# Editing an antibody against an enterobacterial lytic transglycosylase domain

The target is a lytic transglycosylase domain-containing protein from Enterobacteriaceae.

Target sequence: MVDAPPSIPLPTCMVEAAQIYHIPLRGFLALWLTEGGKPGMKNKNKNGTYDYGAFQINTIWANKLASDFGVKAEQLQHDFCASAMASAYILKYNIILEGGDFWQGVGRYHSSGAAAA

Starting antibody, with VH and VL each numbered sequentially: VH: DVQLQESGPSLVKPSQTLSLTCSVTGDSIDHFDWSWIRKFPGNRLEYMGYVDFEDYAYYNPSLKSRISITRDTSKNQYYLDLNSVTTEDTATYYCANDALVYWGQGTLVTVSA VL: DIVLTQSPATLSVTPGNSVSLSCRASQSVVDMLHWYQQKSHESPRLLIKFASKLVSGIPSRFSGSGSGTDFTLSINSVETEDFGMYFCQQSHFSPYTFGGGTKLEIK

This is the structural model for those sequences.
Amino acid sequence: MVDAPPSIPLPTCMVEAAQIYHIPLRGFLALWLTEGGKPGMKNKNKNGTYDYGAFQINTIWANKLASDFGVKAEQLQHDFCASAMASAYILKYNIILEGGDFWQGVGRYHSSGAAAA
Amino acid sequence: DVQLQESGPSLVKPSQTLSLTCSVTGDSIDHFDWSWIRKFPGNRLEYMGYVDFEDYAYYNPSLKSRISITRDTSKNQYYLDLNSVTTEDTATYYCANDALVYWGQGTLVTVSA
Amino acid sequence: DIVLTQSPATLSVTPGNSVSLSCRASQSVVDMLHWYQQKSHESPRLLIKFASKLVSGIPSRFSGSGSGTDFTLSINSVETEDFGMYFCQQSHFSPYTFGGGTKLEIK
């Protein structure tokens, strides 16, 4: 089965992020729709961390991105393309941690915050 | 356990297409993205590209559109086609998953007239 | 392409001694740097992922450190089965690239 078009247009930077990090595009779209985030969002979690922006980047990963790339949580919160690139990086990171298994990598992505268990 | 085995010719003439098969056992090829890597004489490794379970492929720009990586889920195999080879394509070719955890044994392909 | 420069090209060591192998990236790959061992006539074997995470089944005498551009693989008390080639590999930028390798050989 090839692409079933969603009713939501795919921004170019999201496609580019998926290509850079070797993320299957429909899998990446499903991740974004499941997270339900939009630019500007900052959602507080039970453990005191936050989920930022369109891809709901958790504080733990935001701190790593700040250390590794100098990216600020404000950028992840407000800039759709920064959030998309960060999400693709985090997803690839978790896929590699799972030995390359895509489905297990997605599972780890969802549970990889500070309170993940 | 996931195992990979390369198969194909060991000798290819210049200007021909090098075609290799990777047979995967122990798991479905739908669980991973799949890559080809080659090792030149002198121990230089080159990442050639990958194909994902949606049949999207990425190719190293160094191969200048000479490369095609495809898969066949019904056979649990994926393939490398490298067109218009020269002696500089002589290398040991490896299949691997794209996280580069599972590797085949490698197959030496010599390009010679 | 990101260039990974490994040094030294050859490292001669007496078994029982410890060694360190260097990998330097032409620009930051953060911690997406992985280490492989390849013995003659074998495929590469993953030792360390993400600069420092030891792969299950790899002996604890192997360790890795570094981030950004400078990375080190350390082997504490080298054993005879450790001789062979060692490669670093980055997965942060497309295309993935490998270092030129360090040959670990008996002194």

Every structure and outcome here comes from prediction, and none from laboratory measurement.

## Design 1

Problem: VH Y50 rests against target H22, and VH Y102 grazes target G99. What do VH Y50→F and VH Y102→F change?

Solution: The calculation has no real preference. Both rings keep their contacts, suggesting that neither hydroxyl matters much. The starting antibody remains the baseline.

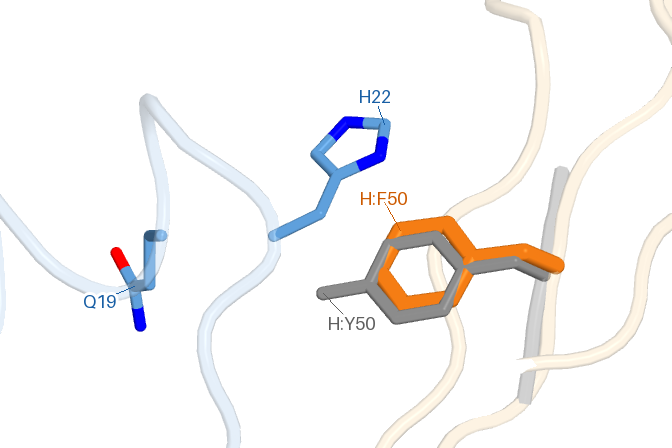
VH Y50→F near target Q19 and H22, with the old side chain gray, the new one orange and target residues blue. Each close-up shows one of several predicted models, with close polar atoms joined by dashes; the text counts only contacts that most of the models share.

## Design 2

Problem: VH H31 makes a backbone hydrogen bond with target F102, VH D33 skims target H22 and P24, VH D52 meets P24, and VL V30 lies against target D68, F69 and Y89. How do VH H31→S, VH D33→S, VH D52→I and VL V30→L fare?

Solution: The predicted effect is negative. The backbone bond survives and VH I52 still meets P24, but VH S33 disengages and VL L30 loses D68. Hydrogen bonds to target Y93 and L97 also disappear, so the larger side chains may unsettle their neighbors.

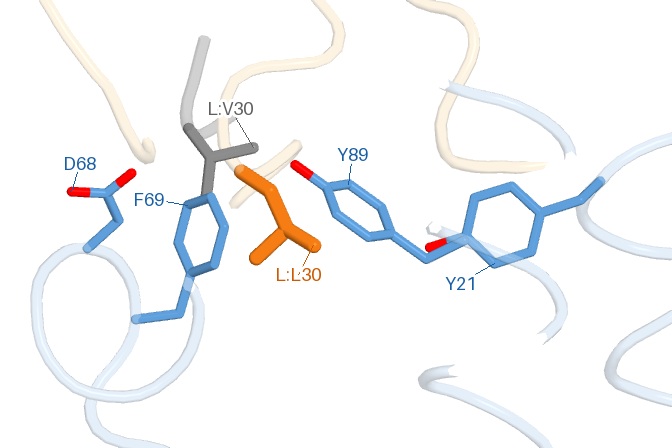
VL V30→L with target Y21, D68, F69 and Y89.

## Design 3

Problem: VH V101 touches target G99, and VL D31 forms a salt bridge with target K64 and a hydrogen bond with Y93. VL K49 hydrogen-bonds to target L97, and VL S94 to target I20 and H22. What follows from VH V101→N, VL D31→E, VL K49→A and VL S94→A?

Solution: The calculation strongly disfavors them and cannot place the antibody reliably. Alanine cannot make the side-chain hydrogen bonds of lysine or serine, which may contribute, but no single edit can be blamed.

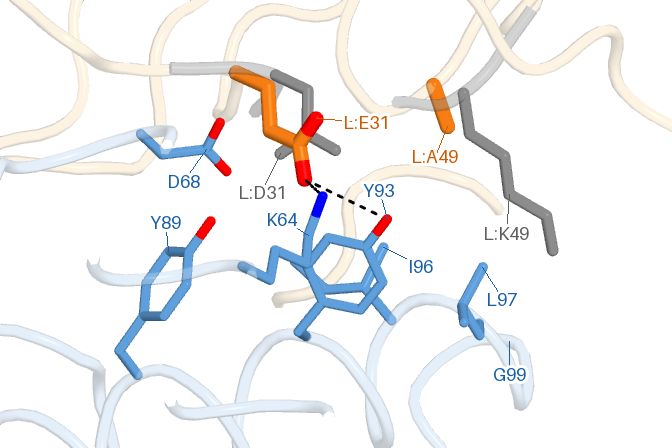
VL D31→E and VL K49→A near target K64, Y93 and L97.

## Design 4

Problem: VH Y58 has no lasting target contact, while VH D98 hydrogen-bonds to target H22. What happens with VH Y58→S and VH D98→S?

Solution: This pair is disfavored by the calculation. Neither serine stays in touch with the target. The likelier cause is the lost bond to H22, which the shorter, uncharged serine does not replace.

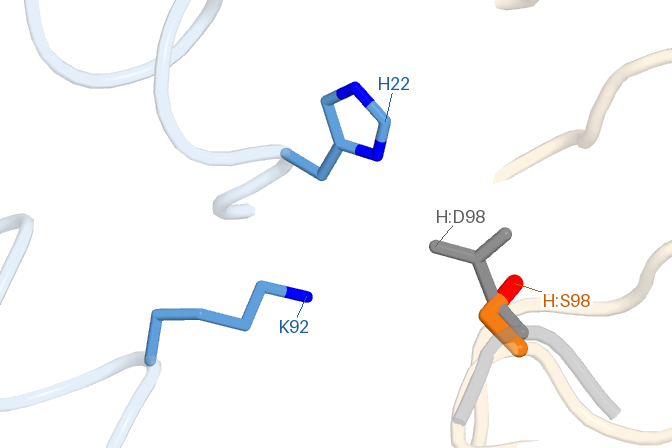
VH D98→S beside target H22 and K92.

## Design 5

Problem: VH D52 sits against target P24, and VL H92 against target Y21 and F69. What is the effect of VH D52→N and VL H92→Q?

Solution: The predicted effect is positive, and this design becomes the baseline. VH N52 keeps the proline contact without a charge. VL Q92 still meets both rings and adds a hydrogen bond to Y21. Its flexible amide may suit that tyrosine, though either edit could contribute.

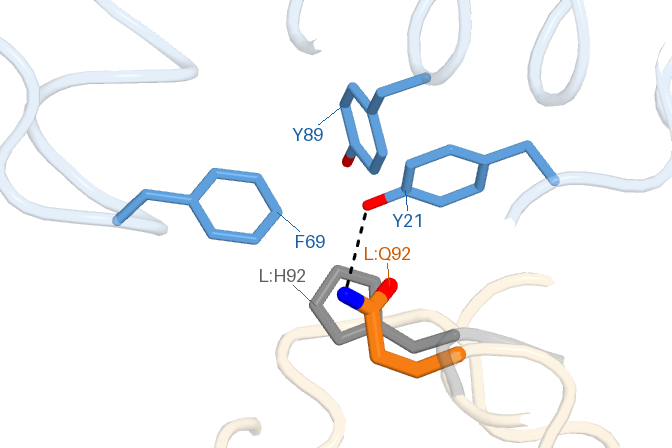
VL H92→Q among target Y21, F69 and Y89.

## Design 6

Problem: VH H31 bonds to the backbone of target F102, VH F32 covers target G100 and D101, and VL S91 brushes target I96. VH E54 touches target P24 and R26 and hydrogen-bonds to the backbone from L25 to G27. How do VH H31→N, VH F32→Y, VH E54→D and VL S91→N compare?

Solution: The calculation favors them, and all four enter the baseline. VH D54 gives up P24 and G27 but keeps the L25 and R26 backbone bonds and gains a salt bridge with R26. The other three retain their predecessors' contacts. The shorter acid may meet the arginine better, although its contribution is not isolated.

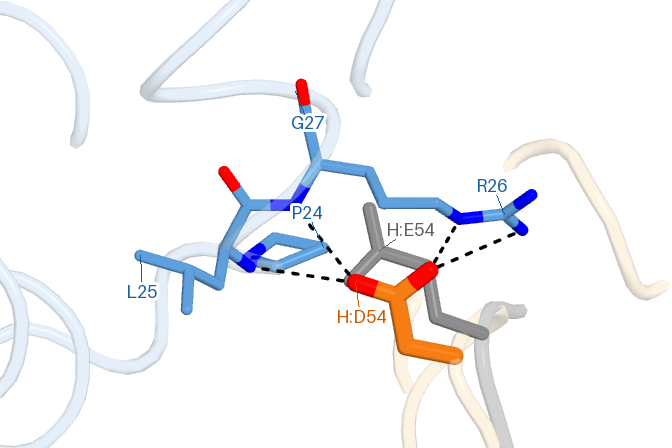
VH E54→D beside target P24, L25, R26 and G27.

## Design 7

Problem: VH Y32 covers target G100 and D101, VH Y50 meets target H22, and VH N52 meets target P24. VL D31 bonds with target K64, Y89 and Y93. What comes of VH Y32→N, VH Y50→T, VH N52→L and VL D31→Y?

Solution: A large negative effect is predicted, and no dependable binding arrangement emerges. Removing two aromatic rings that lie against the target is one plausible cause.

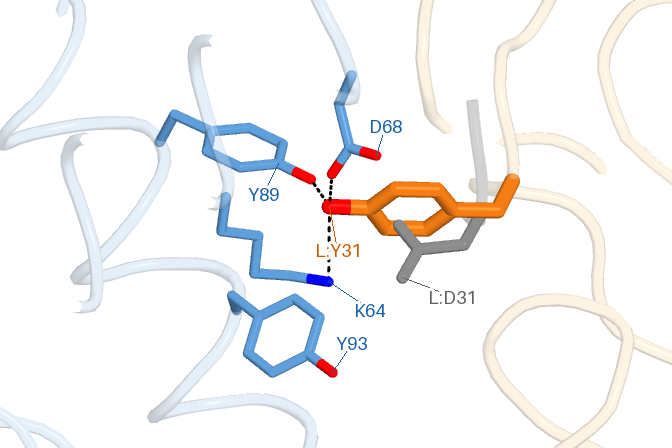
VL D31→Y near target K64, D68, Y89 and Y93.

## Design 8

Problem: VH N52 touches target P24, and VL M32 touches target Y89. What do VH N52→L and VL M32→K do?

Solution: They are heavily disfavored, and the antibody's position becomes uncertain. Leucine may fit poorly where a compact polar residue sat, or lysine may bring an unwelcome charge near target K92.

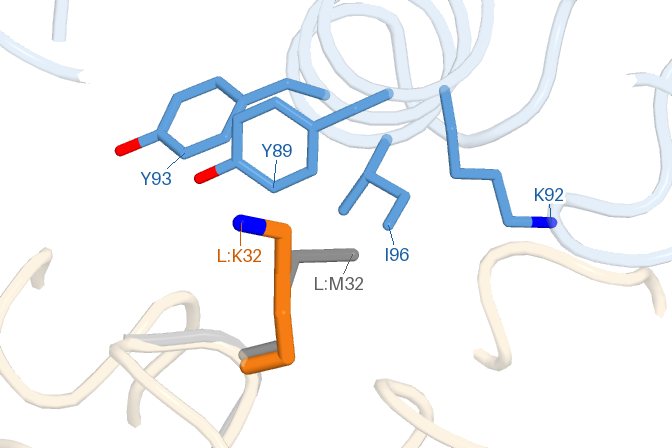
VL M32→K laid onto the earlier design's pose, near target Y89, K92, Y93 and I96.

## Design 9

Problem: VH Y32 lies over target G100 and D101, and VH F53 against target P24 and F102. How does the calculation treat VH Y32→F and VH F53→M?

Solution: It is essentially indifferent, so the baseline stays. Both replacements keep the same partners. The tyrosine hydroxyl seems dispensable, and methionine apparently supplies enough nonpolar surface at VH 53.

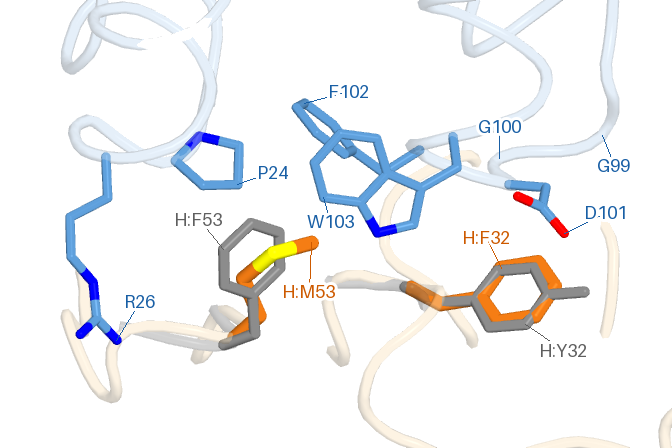
VH F53→M and VH Y32→F with target P24, G100, D101 and F102.

## Design 10

Problem: VH D33 only skims target H22 and P24, as VL N91 does target I96. What results from VH D33→S and VL N91→Y?

Solution: The predicted effect is neutral. VH S33 remains peripheral. VL Y91 settles against I96, but VL D31 loses its hydrogen bond to target Y89, perhaps offsetting that gain.

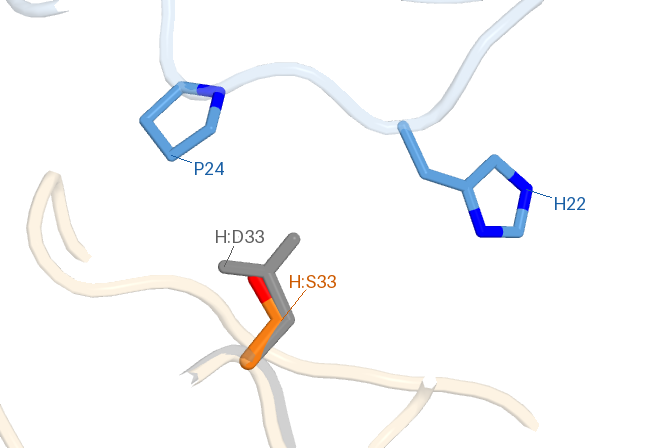
VH D33→S near target H22 and P24.

## Design 11

Problem: VH Y32 contacts target G100 and D101, VL V30 target D68 and F69, and VL M32 target Y89. VL Y96 hydrogen-bonds to target H22. Where do VH Y32→L, VL V30→T, VL M32→I and VL Y96→F lead?

Solution: The design is strongly disfavored. VH L32 keeps its partners, VL T30 bonds to Y89, and VL I32 reaches target Y93. However, VL F96 cannot hydrogen-bond to H22, and VH D54 loses its backbone bonds to target L25 and R26. These losses may outweigh the added contacts.

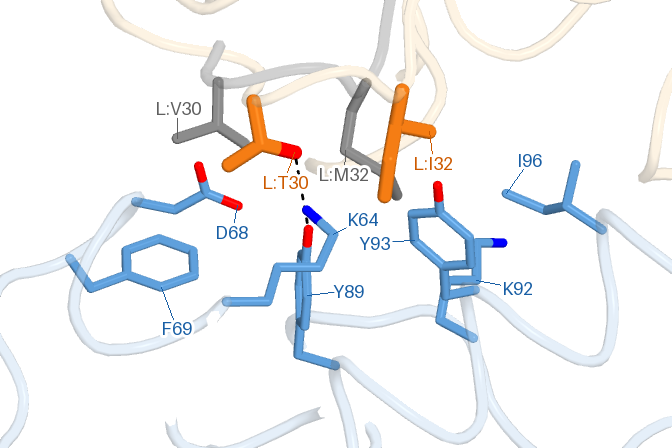
VL V30→T and VL M32→I with target D68, F69, Y89 and Y93.

## Design 12

Problem: VH N52 rests on target P24, and VH N97 hydrogen-bonds to the backbone of target G99. What do VH N52→D and VH N97→I bring?

Solution: Little changes in the prediction. VH D52 keeps P24, while VH I97 loses the bond and only grazes G99 and G100. That bond appears expendable here. The tolerated return to aspartate also hints that VL Q92 drives the gain in design 5.

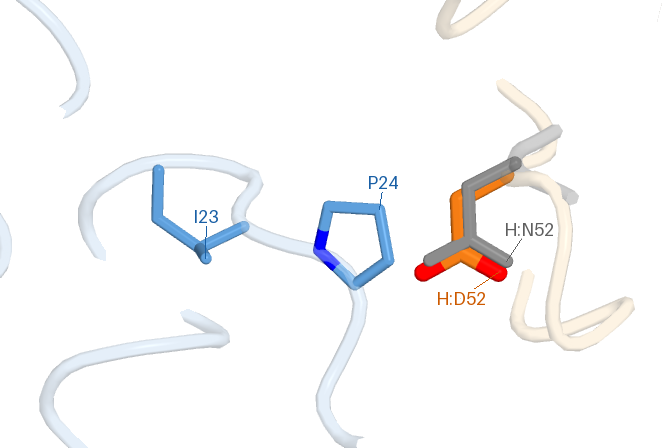
VH N52→D beside target I23 and P24.

## Design 13

Problem: VH Y50 meets target H22 and VH N52 target P24, while VH Y102 and VL N91 lightly touch target G99 and I96, respectively. What about VH Y50→W, VH N52→H, VH Y102→T and VL N91→W?

Solution: The predicted effect is sharply negative, with no credible placement on the target. Three side chains grow, two of them beside H22 and P24, so crowding is a reasonable guess.

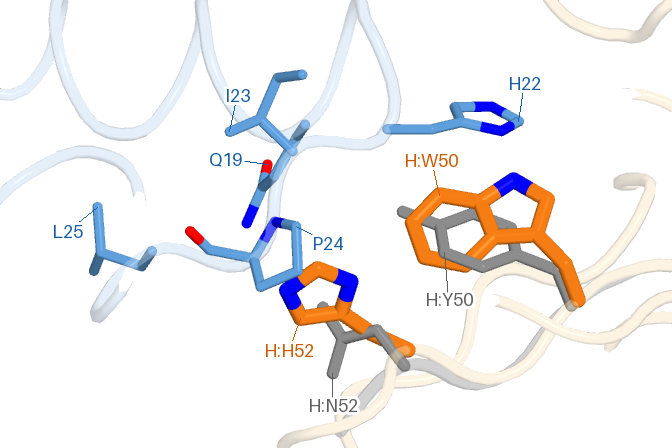
VH N52→H and VH Y50→W laid onto the earlier design's pose, near target H22, I23 and P24.

## Design 14

Problem: VH Y50 lies against target H22, and VH D54 bonds with target L25 and R26. VL K49 brushes target I96 and L97, and VL Q92 hydrogen-bonds to target Y21. How do VH Y50→N, VH D54→W, VL K49→V and VL Q92→K fare?

Solution: The calculation disfavors them by a wide margin. VH N50 hardly reaches H22, and VL K92 loses Y21. VH W54 touches target D3, P24 and R26 but forfeits the aspartate's bonds, while VL V49 leans on I96. The new packing probably cannot replace the polar interactions.

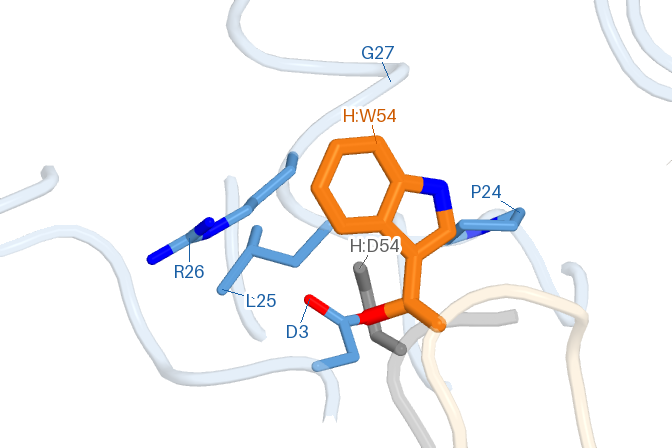
VH D54→W with target D3, P24, L25 and R26.

## Design 15

Problem: VH N31 bonds to the backbone of target F102, VH D33 skims target H22 and P24, and VH Y50 rests on H22. VL D31 bonds with target K64, Y89 and Y93. What follows from VH N31→W, VH D33→A, VH Y50→A and VL D31→Y?

Solution: The result is a large predicted setback. VH W31 keeps the backbone bond and reaches target W103, but both alanines lose contact. VL Y31 merely lies against Y93, and VL Q92 loses its bond to target Y21. Removing the ring beside H22 may be part of the cost.

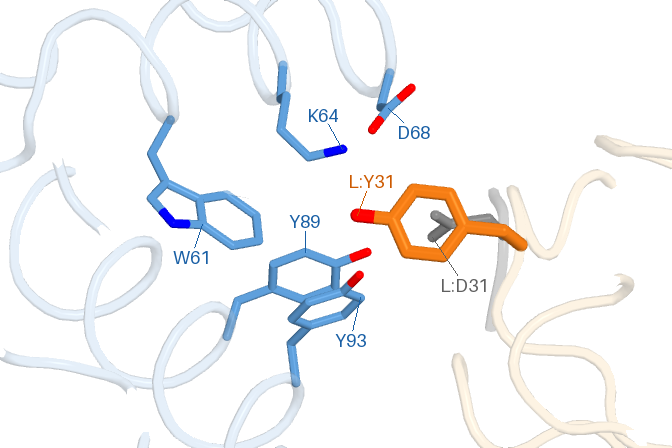
VL D31→Y with target K64, D68, Y89 and Y93.

## Design 16

Problem: VH Y50 touches target H22, and VL V30 touches target D68 and F69. What is predicted for VH Y50→F and VL V30→S?

Solution: The design is about level with the baseline. Phenylalanine again keeps H22. VL S30 adds hydrogen bonds to target D68 and Y89, but VL D31 loses its own to Y89, so the bonds may largely be redistributed.

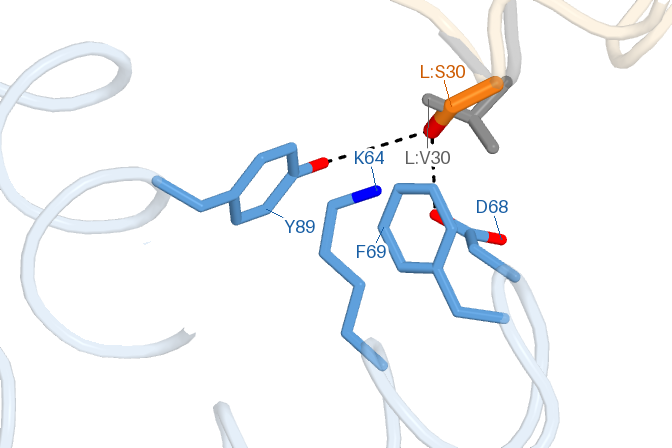
VL V30→S with target D68, F69 and Y89.

## Design 17

Problem: VH Y32 covers target G100 and D101, while VH D54 holds the backbone of target L25 and R26 and pairs with R26's charge. What do VH Y32→R and VH D54→A change?

Solution: The calculation comes down heavily against them. VH R32 keeps its partners and adds a hydrogen bond to the backbone of target G99, but VH A54 scarcely touches R26. Losing the carboxylate is the likelier cause, though losing the ring may also matter.

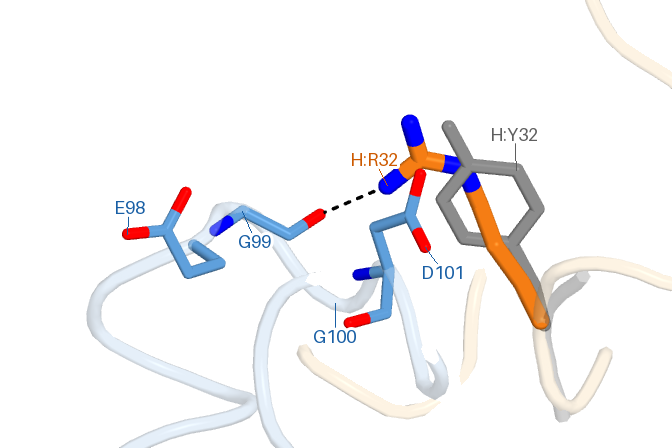
VH Y32→R near target G99, G100 and D101.

## Design 18

Problem: VL D31 pairs with target K64 and hydrogen-bonds to Y89 and Y93, close to the like-charged D68. VL S94 hydrogen-bonds to target H22. What happens with VL D31→K and VL S94→D?

Solution: The predicted effect is negligible. VL K31 has no lasting target contact, while VL D94 keeps the H22 bond and adds packing there. VL M32 and VL N91 gain contacts with target K92. These gains, or relief from repulsion with D68, may compensate for the lost bonds.

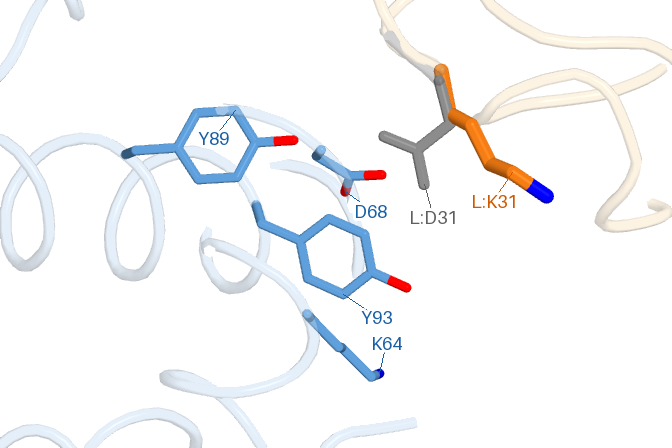
VL D31→K near target K64, D68, Y89 and Y93.

## What the target wants from a binder

Design 6 is the best overall, strongly favored over the start and with a confidently predicted interface. It carries VH H31→N, VH F32→Y, VH D52→N, VH E54→D, VL S91→N and VL H92→Q.

Final sequences: VH: DVQLQESGPSLVKPSQTLSLTCSVTGDSIDNYDWSWIRKFPGNRLEYMGYVNFDDYAYYNPSLKSRISITRDTSKNQYYLDLNSVTTEDTATYYCANDALVYWGQGTLVTVSA VL: DIVLTQSPATLSVTPGNSVSLSCRASQSVVDMLHWYQQKSHESPRLLIKFASKLVSGIPSRFSGSGSGTDFTLSINSVETEDFGMYFCQQNQFSPYTFGGGTKLEIK

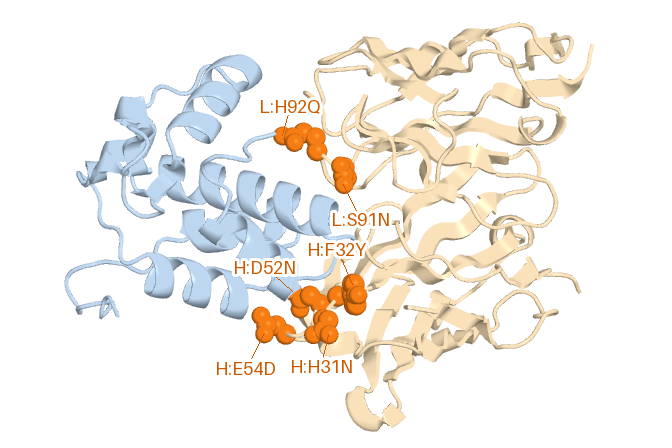
The final complex, with the target pale blue, the binder pale orange and side chains that differ from the start as orange spheres.

Because edits come in groups, preferences at single positions are inferences. Around target H22, the predictions favor tyrosine or phenylalanine at VH 50 and hydrogen-bonding side chains at VH D98, VL Y96 and VL 94, where serine or aspartate serves.

At target P24, they favor asparagine or aspartate at VH 52 beside phenylalanine or methionine at VH 53. They favor an acid at VH 54, probably best as aspartate, for the exposed backbone and charge around target R26. Tyrosine or phenylalanine at VH 32 suits target G100 and D101, glutamine at VL 92 suits target Y21, and methionine at VL 32 suits target Y89. VL F50, never edited, lies against target Y93, I96 and L97.

The predictions allow some freedom at VH 33, VH 97, VL 30, VL 31 and VL 91. They argue against shrinking or enlarging the ring at VH 50, adding bulk at VH 52, removing the acid at VH 54, or trading away hydrogen bonds to target H22 for extra packing.